The target was a bacterial EthD domain-containing protein.

Target sequence: MEYYYKVKWGQQDEFIALYKKNHHPLLKVLVDAGYALSVHAAYPILHLPESARWDYRVTVVFRDAAIALSEPPPEWERARERLYPDQERFKQEEQRRFELLEAHWDVAVSDLDLD

Starting antibody Fv, numbered sequentially along each chain: VH: EVQLVESGGGLVQPGGSLRLSCAASGFDIEAFTMNWVRQAPGKGLEWVGEIKTKVNDYTTHYAESVKGRFTISRDDSKNSLYLQMNSLKTEDTAVYYCARIRKFSPFVSSLLYSFEPWGQGTTVTVSS VL: DIVMTQTPLSLSVTPGQPASISCKSSQSLLEYEIKNLLNWVLQKPGQSPQRLIYEASNRDSGVPDRFSGSGSGTDFTLKISRVEAEDVGVYYCMQTYGLPTFGQGTKLEIK

Co-folded model of the target and the binder:
């Protein structure tokens, strides 16, 4: 899965701070539990045309498609409750994180064997 | 193409039992929570129950009206969903649909999936 | 259970005129990613139900842009800007915040 984030102009620092606080630790739980193989974040080093702009791309390699496409495993919800005991604050900050986006989209991909 | 096809409907007396099947094609049900929905003659849609995936231990949930009488099961290797109906009542008379109903997922954007399949339905009539 | 209440239950519309259907939930359907977990489903005569709108405002693939969904929290609206003969059927709102529940349905007819 590749996750693209187009952030509203001037909001990138707040977005990525909220992402690192409230979302990345949950993705790390998926990696530690073996549901995901890796999580990698990238940003463009050169300016893109506005029509093609994205500010952050996160790539998650899931163990299998069923995990990527279905409801989260129980470990996700348990980790969310454990890491964020103030659930109202967590929800407000996640709502804020999405309010900072101009656009967000996902691409489900498979490996292509070039050999 | 993505399809769900129900079968096993028929006429049964009150107190009887019936087993419905749903065959999926064009996608693998193993990745999805699967649902049964029914519609009594001239009435609206009523959710019957769900069965989750292996990752969620195949957990089931049922509408209060069918709890203890209906059992949902799945066989992912046959790409099939089942509804076992016991102690049938006349109010269980309906067209029964199997459906993939997407719930919230933090891993999937709302833009990724353009189709949520429903079957054509199978009719269950419970009368004396 | 989350109770979904639709109004009107029946609607008769002249072709080319707008239509509007309201859906109210007994509790907020807003999830932490600012997503309203409400769907609009159409059952055309003699057919299986089909989803038109997901997450309150997003059209499914192939759904004409004359259909639009709006609303948040507990109050939602489906609008058809110009009703066509093929739009006849029963419209349901359905929530997926909890265990799925449906509104009573709104029968749309051509006058």
């Amino acid at each position: 899965m590749e996750y693209y984030y187009k952030v509203k102009w001037g909001q990138q620092d707040e977005f990525i701070a909220l992402y690192k606080k409230n979302h990345h630790p949950l993705l790390k739980v998926l990696v530690d539990a073996g549901y995901a193989l890796s999580v990698h974040a990238a940003y463009p080093i050169l300016h893109l045309p506005e029509s093609a702009r994205w500010d952050y791309r996160v790539t998650v390699v899931f163990r299998d498609a069923a995990i990527a496409l279905s409801e989260p495993p129980p470990e996700w919800e348990r980790a969310r409750e454990r890491l964020y005991p103030d659930q109202e604050r967590f929800k407000q900050e996640e709502q804020r994180r999405f309010e900072l986006l101009e656009a967000h989209w996902d691409v489900a991909v498979s490996d292509l064997d070039l050999d | 193409e993505v399809q769900l096809v129900e079968s096993g409907g028929g006429l049964v007396q009150p107190g009887g039992s019936l087993r419905l099947s749903c065959a999926a094609s064009g996608f693998d049900i193993e990745a999805f929570t699967m649902n049964w929905v029914r519609q009594a003659p001239g009435k609206g849609l009523e959710w019957v129950g769900e069965i989750k995936t292996k990752v969620n231990d195949y957990t089931t949930h049922y509408a209060e009206s069918v709890k203890g009488r209906f059992t949902i099961s799945r066989d992912d290797s046959k790409n099939s969903l089942y509804l076992q109906m016991n102690s049938l009542k006349t109010e269980d008379t309906a067209v029964y649909y199997c459906a993939r109903i997407r719930k919230f997922s933090p891993f999937v954007s709302s833009l990724l999936y353009s189709f949520e399949p429903w079957g054509q339905g199978t009719t269950v009539t419970v009368s004396s | 259970d989350i109770v979904m209440t639709q109004t009107p239950l029946s609607l008769s519309v002249t072709p080319g005129q707008p239509a509007s259907i309201s859906c109210k939930s007994s509790q907020s359907l807003l999830e932490y990613e600012i997503k309203n977990l409400l769907n609009w489903v159409l059952q055309k005569p003699g057919q299986s139900p089909q989803r038109l709108i997901y997450e309150a405002s997003n059209r499914d693939s192939g759904v004409p842009d004359r259909f639009s969904g709006s609303g948040s929290g507990t109050d939602f609206t489906l609008k058809i800007s110009r009703v066509e003969a093929e739009d006849v059927g029963v419209y349901y709102c359905m929530q997926t915040y909890g265990l799925p529940t449906f509104g009573q349905g709104t029968k749309l007819e051509i006058k």

All structures and binding outcomes described here were computed, and none was measured experimentally.

Round 1 tried H:F107A in CDR-H3 (H: and L: mark the antibody's heavy and light chains, and target residues carry no prefix). The substitution was predicted to impair binding. The phenylalanine had nestled among L30, F62, P72, P73 and W76, with its backbone hydrogen-bonded to Y3, whereas alanine only grazed H23. The pose shifted, adding a few contacts but breaking the salt bridge from H:K52 to E71 and the hydrogen bonds from H:S105 to S70 and H:S109 to D106. The ring probably anchored the loop in a hydrophobic pocket.

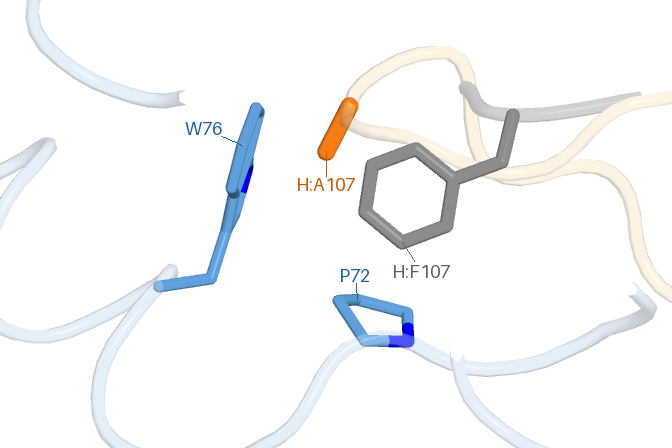
H:F107A near P72 and W76, with the old binder laid onto the new pose, the old side chain gray, the new one orange and target residues blue. Each close-up shows one of several predicted models, with close polar atoms joined by dashes; the text goes by what most predictions agree on, which may be fewer bonds.

In round 2, L:E31S in CDR-L1 was computed to be favorable, and this design became the incumbent. Glutamate had made only glancing contact with Q95, while serine hydrogen-bonded to it through its own backbone. Since the bond came from the main chain, the smaller, uncharged side chain may simply have let the loop settle against the target helix.

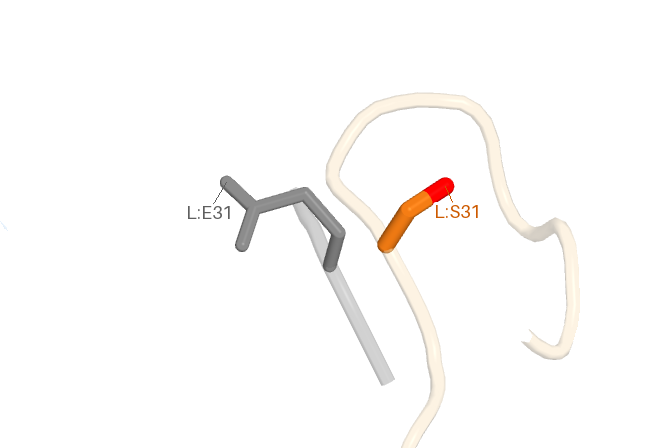
L:E31S, with no target residue near enough to be drawn.

H:A31I, in CDR-H1, left predicted affinity essentially unchanged in round 3 and was not kept. Alanine lay against A66 and L69 in the incumbent, and isoleucine touched the same pair. This hydrophobic helical surface apparently had room for the branched side chain, but the extra carbons found no new partner.

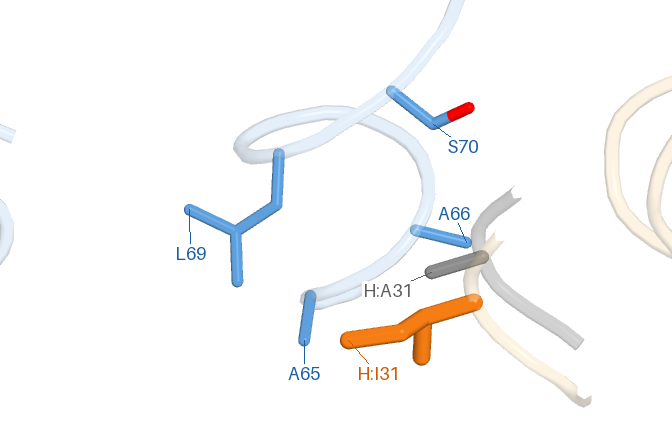
H:A31I beside A65, A66, L69 and S70.

Round 4 returned to CDR-H3 with H:F107D, which was predicted to destabilize the complex severely. The incumbent's phenylalanine filled its pocket as before, now touching A68 too. The variant could not be placed reliably on the target, so there were no new contacts to interpret. A plausible cause was the cost of burying a carboxylate among nonpolar side chains, added to the loss of the ring.

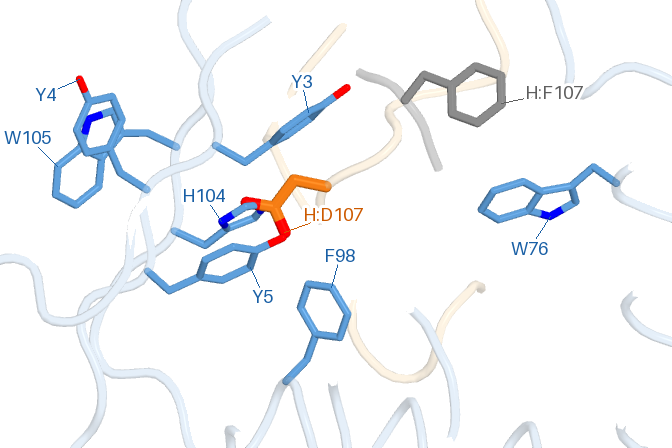
H:F107D laid onto the earlier design's pose, with Y3, Y4, Y5, W76, F98, H104 and W105.

Predicted affinity was lower with L:E33F, the CDR-L1 substitution of round 5. Phenylalanine rested against F98, as glutamate had. Its neighbors fared less well: L:S31 and L:Y32 lost their backbone hydrogen bonds to Q95, and L:I34 came away from E99. Accommodating the ring seemed to disturb the loop without earning a new contact.

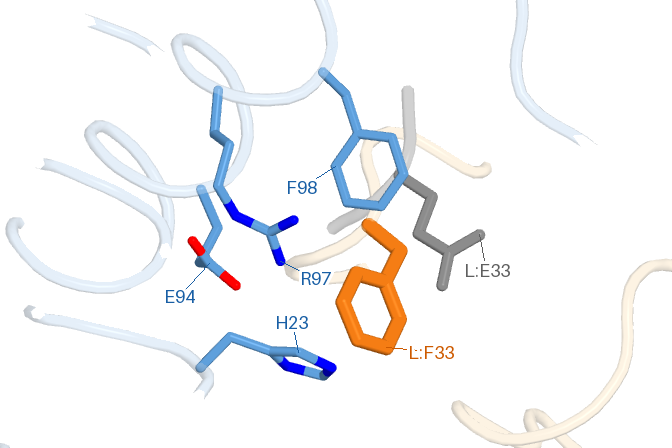
L:E33F with H23, E94, R97 and F98.

Round 6 introduced H:T33M in CDR-H1, a change expected to hurt. Threonine had hydrogen-bonded to E71, and methionine could only lie against it. H:T53 gained a hydrogen bond to S70, and H:N56 reached E71 and the P72 backbone, but these did not compensate. The target carboxylate was probably better served by a small hydroxyl donor.

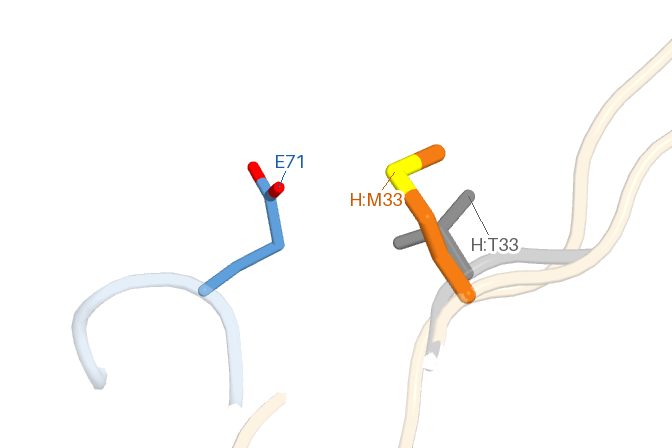
H:T33M next to E71.

In round 7, H:F107N was computed to be unfavorable. Asparagine preserved the backbone hydrogen bond to Y3 and the contact with W76, but gave up L30, F62, A68, P72 and P73. That the design suffered with the main-chain bond intact suggested that much of this position's value lay in broad nonpolar packing, which alanine and aspartate could not supply either.

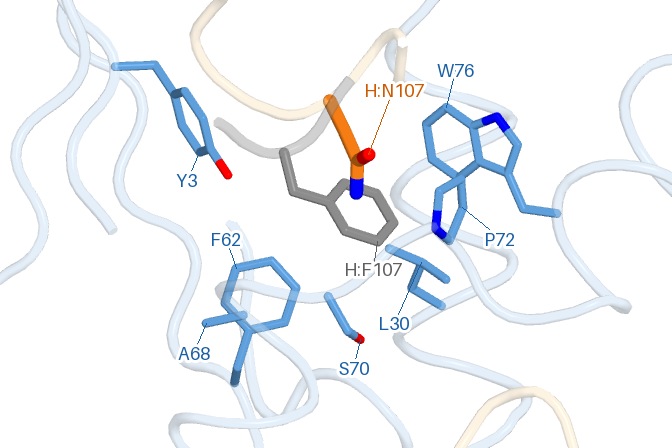
H:F107N among Y3, L30, F62, A68, S70, P72 and W76.

Round 8 tested H:F104T, also in CDR-H3, and predicted binding was about the same. Neither side chain made lasting contact with the target, which probably explained why this phenylalanine was dispensable. H:N56 picked up a hydrogen bond to the P72 backbone without evident benefit, and the incumbent stayed.

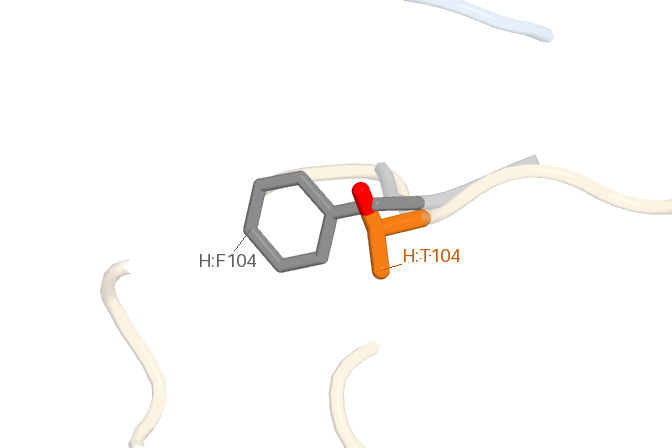
H:F104T, with no target residue within drawing range.

The charge reversal H:K52E in CDR-H2 was predicted to impair binding in round 9. Lysine had lain along E71 and formed a salt bridge with it, whereas glutamate scarcely reached it. Replacing an attraction with a like-charge repulsion was the likely cause, and a contact gained between H:Y113 and L69 did not make up the difference.

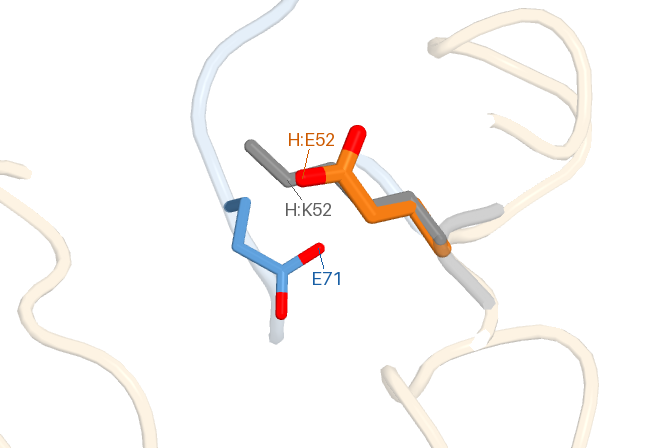
H:K52E and the target's E71.

Round 10 brought L:Y32V in CDR-L1, and predicted affinity fell. Tyrosine had leaned on F90 and K91 while sharing a main-chain hydrogen bond with Q95. Valine retained only K91, and the hydrogen bonds from L:S31 to Q95 and L:Y97 to K91 also disappeared. The long aromatic side chain may have held the light chain in register along this helix.

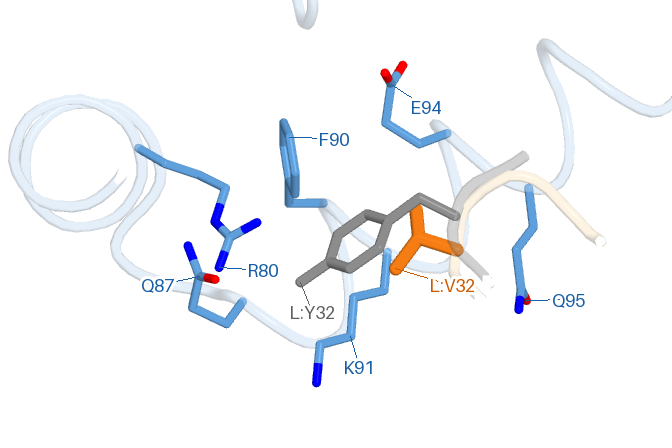
L:Y32V with R80, Q87, F90, K91, E94 and Q95.

L:E33Y, in round 11, was predicted to destabilize the complex. Tyrosine met F98 just as glutamate did, and nothing was lost elsewhere, so the contacts did not explain the result. It did suggest that the broken hydrogen bonds seen with phenylalanine were not the whole difficulty at this position.

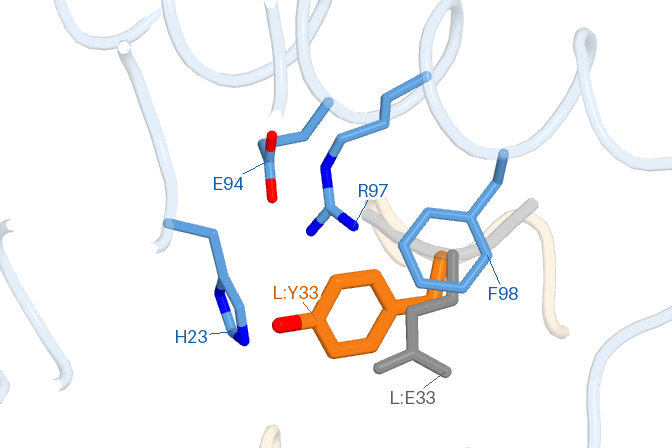
L:E33Y near H23, E94, R97 and F98.

Round 12 placed L:E33W at the same site, and it too was expected to hurt. Tryptophan kept F98, reached H23 and hydrogen-bonded to E94, but the bonds from L:S31 to Q95 and L:Y97 to K91 were lost. All three aromatics added bulk and removed a negative charge, and either change could have been responsible.

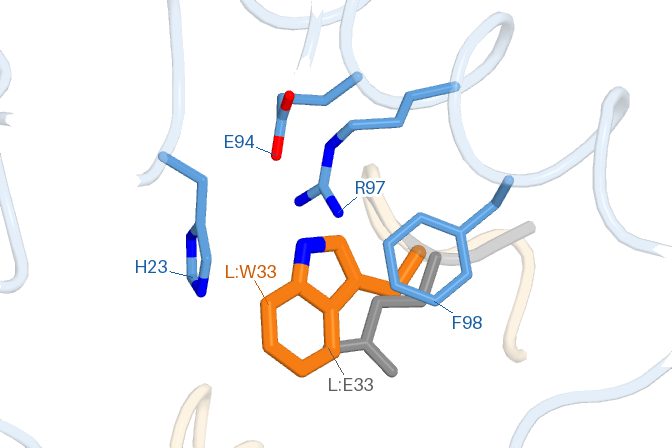
L:E33W alongside H23, E94, R97 and F98.

In round 13, H:S105Y in CDR-H3 was computed to be unfavorable. Serine had hydrogen-bonded to the S70 backbone. Tyrosine instead lay across S70 and E71, and H:K103 lost its packing against E71. The ring probably crowded a polar stretch of the interface that suited a compact side chain.

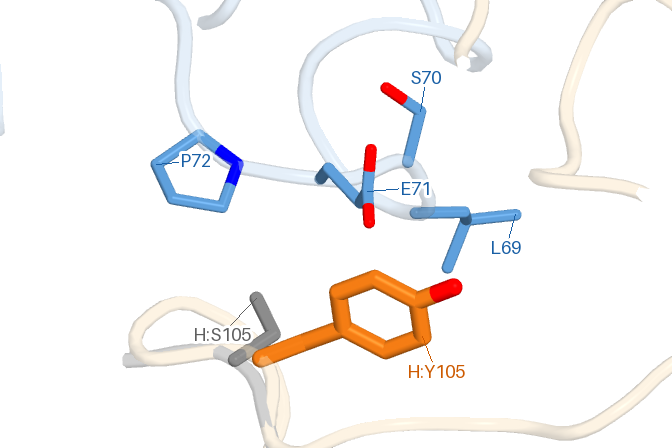
H:S105Y beside L69, S70, E71 and P72.

Round 14 revisited CDR-H2 with H:K52Y, which was predicted to be roughly neutral and was not carried forward. Tyrosine stayed against E71 without the salt bridge. H:N56 also came to rest on E71, and H:T53 gained a hydrogen bond to S70 as H:S105 lost its own. The positive charge thus seemed replaceable by a neutral side chain that maintained the packing.

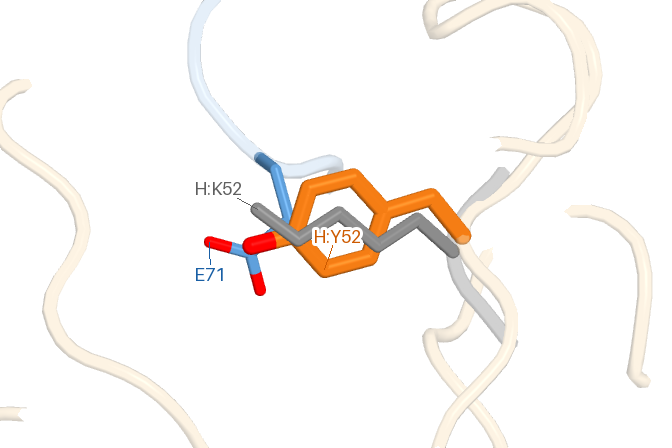
H:K52Y shown with E71.

H:A31F in CDR-H1 was predicted to improve binding in round 15, making this design the incumbent. Phenylalanine kept alanine's contacts with A66 and L69 and extended to A65, which isoleucine had not engaged. Nearby, H:V55 met A66, and H:T53 settled against S70 and hydrogen-bonded to it, while H:S105 lost its bond to the S70 backbone. The broad ring probably covered the helix more fully, and the adjustment of CDR-H2 may have contributed.

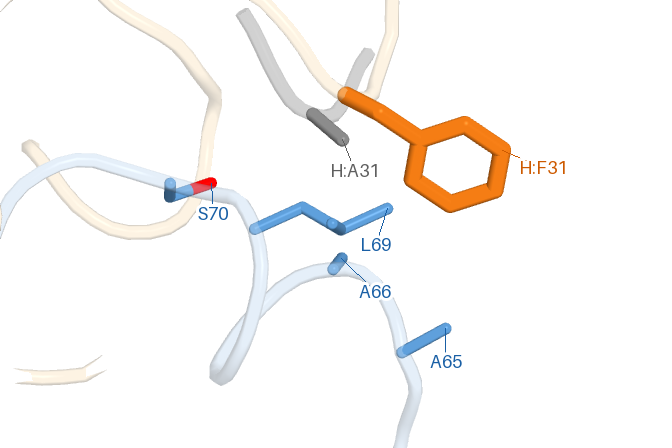
H:A31F with A65, A66, L69 and S70.

The best design overall was L:E31S+H:A31F. Its predicted affinity was far higher than that of the starting antibody, although confidence in the modelled interface was only moderate.

Final sequence: VH: EVQLVESGGGLVQPGGSLRLSCAASGFDIEFFTMNWVRQAPGKGLEWVGEIKTKVNDYTTHYAESVKGRFTISRDDSKNSLYLQMNSLKTEDTAVYYCARIRKFSPFVSSLLYSFEPWGQGTTVTVSS VL: DIVMTQTPLSLSVTPGQPASISCKSSQSLLSYEIKNLLNWVLQKPGQSPQRLIYEASNRDSGVPDRFSGSGSGTDFTLKISRVEAEDVGVYYCMQTYGLPTFGQGTKLEIK

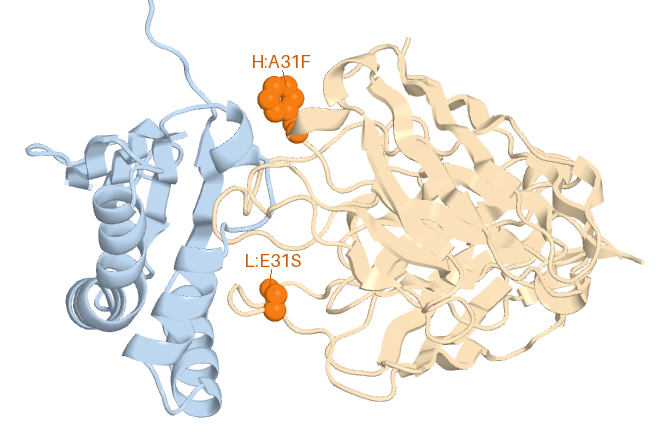
The whole final complex, with the target pale blue, the binder pale orange and the side chains of L:E31S+H:A31F as orange spheres.

Taken together, the predictions favored a binder with hydrophobic anchors flanking a polar center. The clearest requirement was a large nonpolar side chain like H:F107 in the pocket formed by L30, F62, A68, P72, P73 and W76. A second ring, H:F31, suited the helical patch of A65, A66 and L69, where isoleucine brought no gain. Around E71 the predictions favored a small hydrogen-bond donor, H:T33, and lysine or tyrosine at H:52, with a compact serine nearby at H:105. In the final model H:K103 also formed a salt bridge to E71, H:E50 put a like charge close to it, and H:S109 and H:S110 hydrogen-bonded to the strand from H104 to D106, though none of these positions was varied.

On the light chain, the predictions favored a small residue at L:31 and tyrosine at L:32, with both backbones bonded to Q95 and the ring against F90 and K91. They argued against small, polar and especially acidic replacements for H:F107, an acid at H:52, methionine at H:33, tyrosine at H:105, valine at L:32 and aromatics at L:33.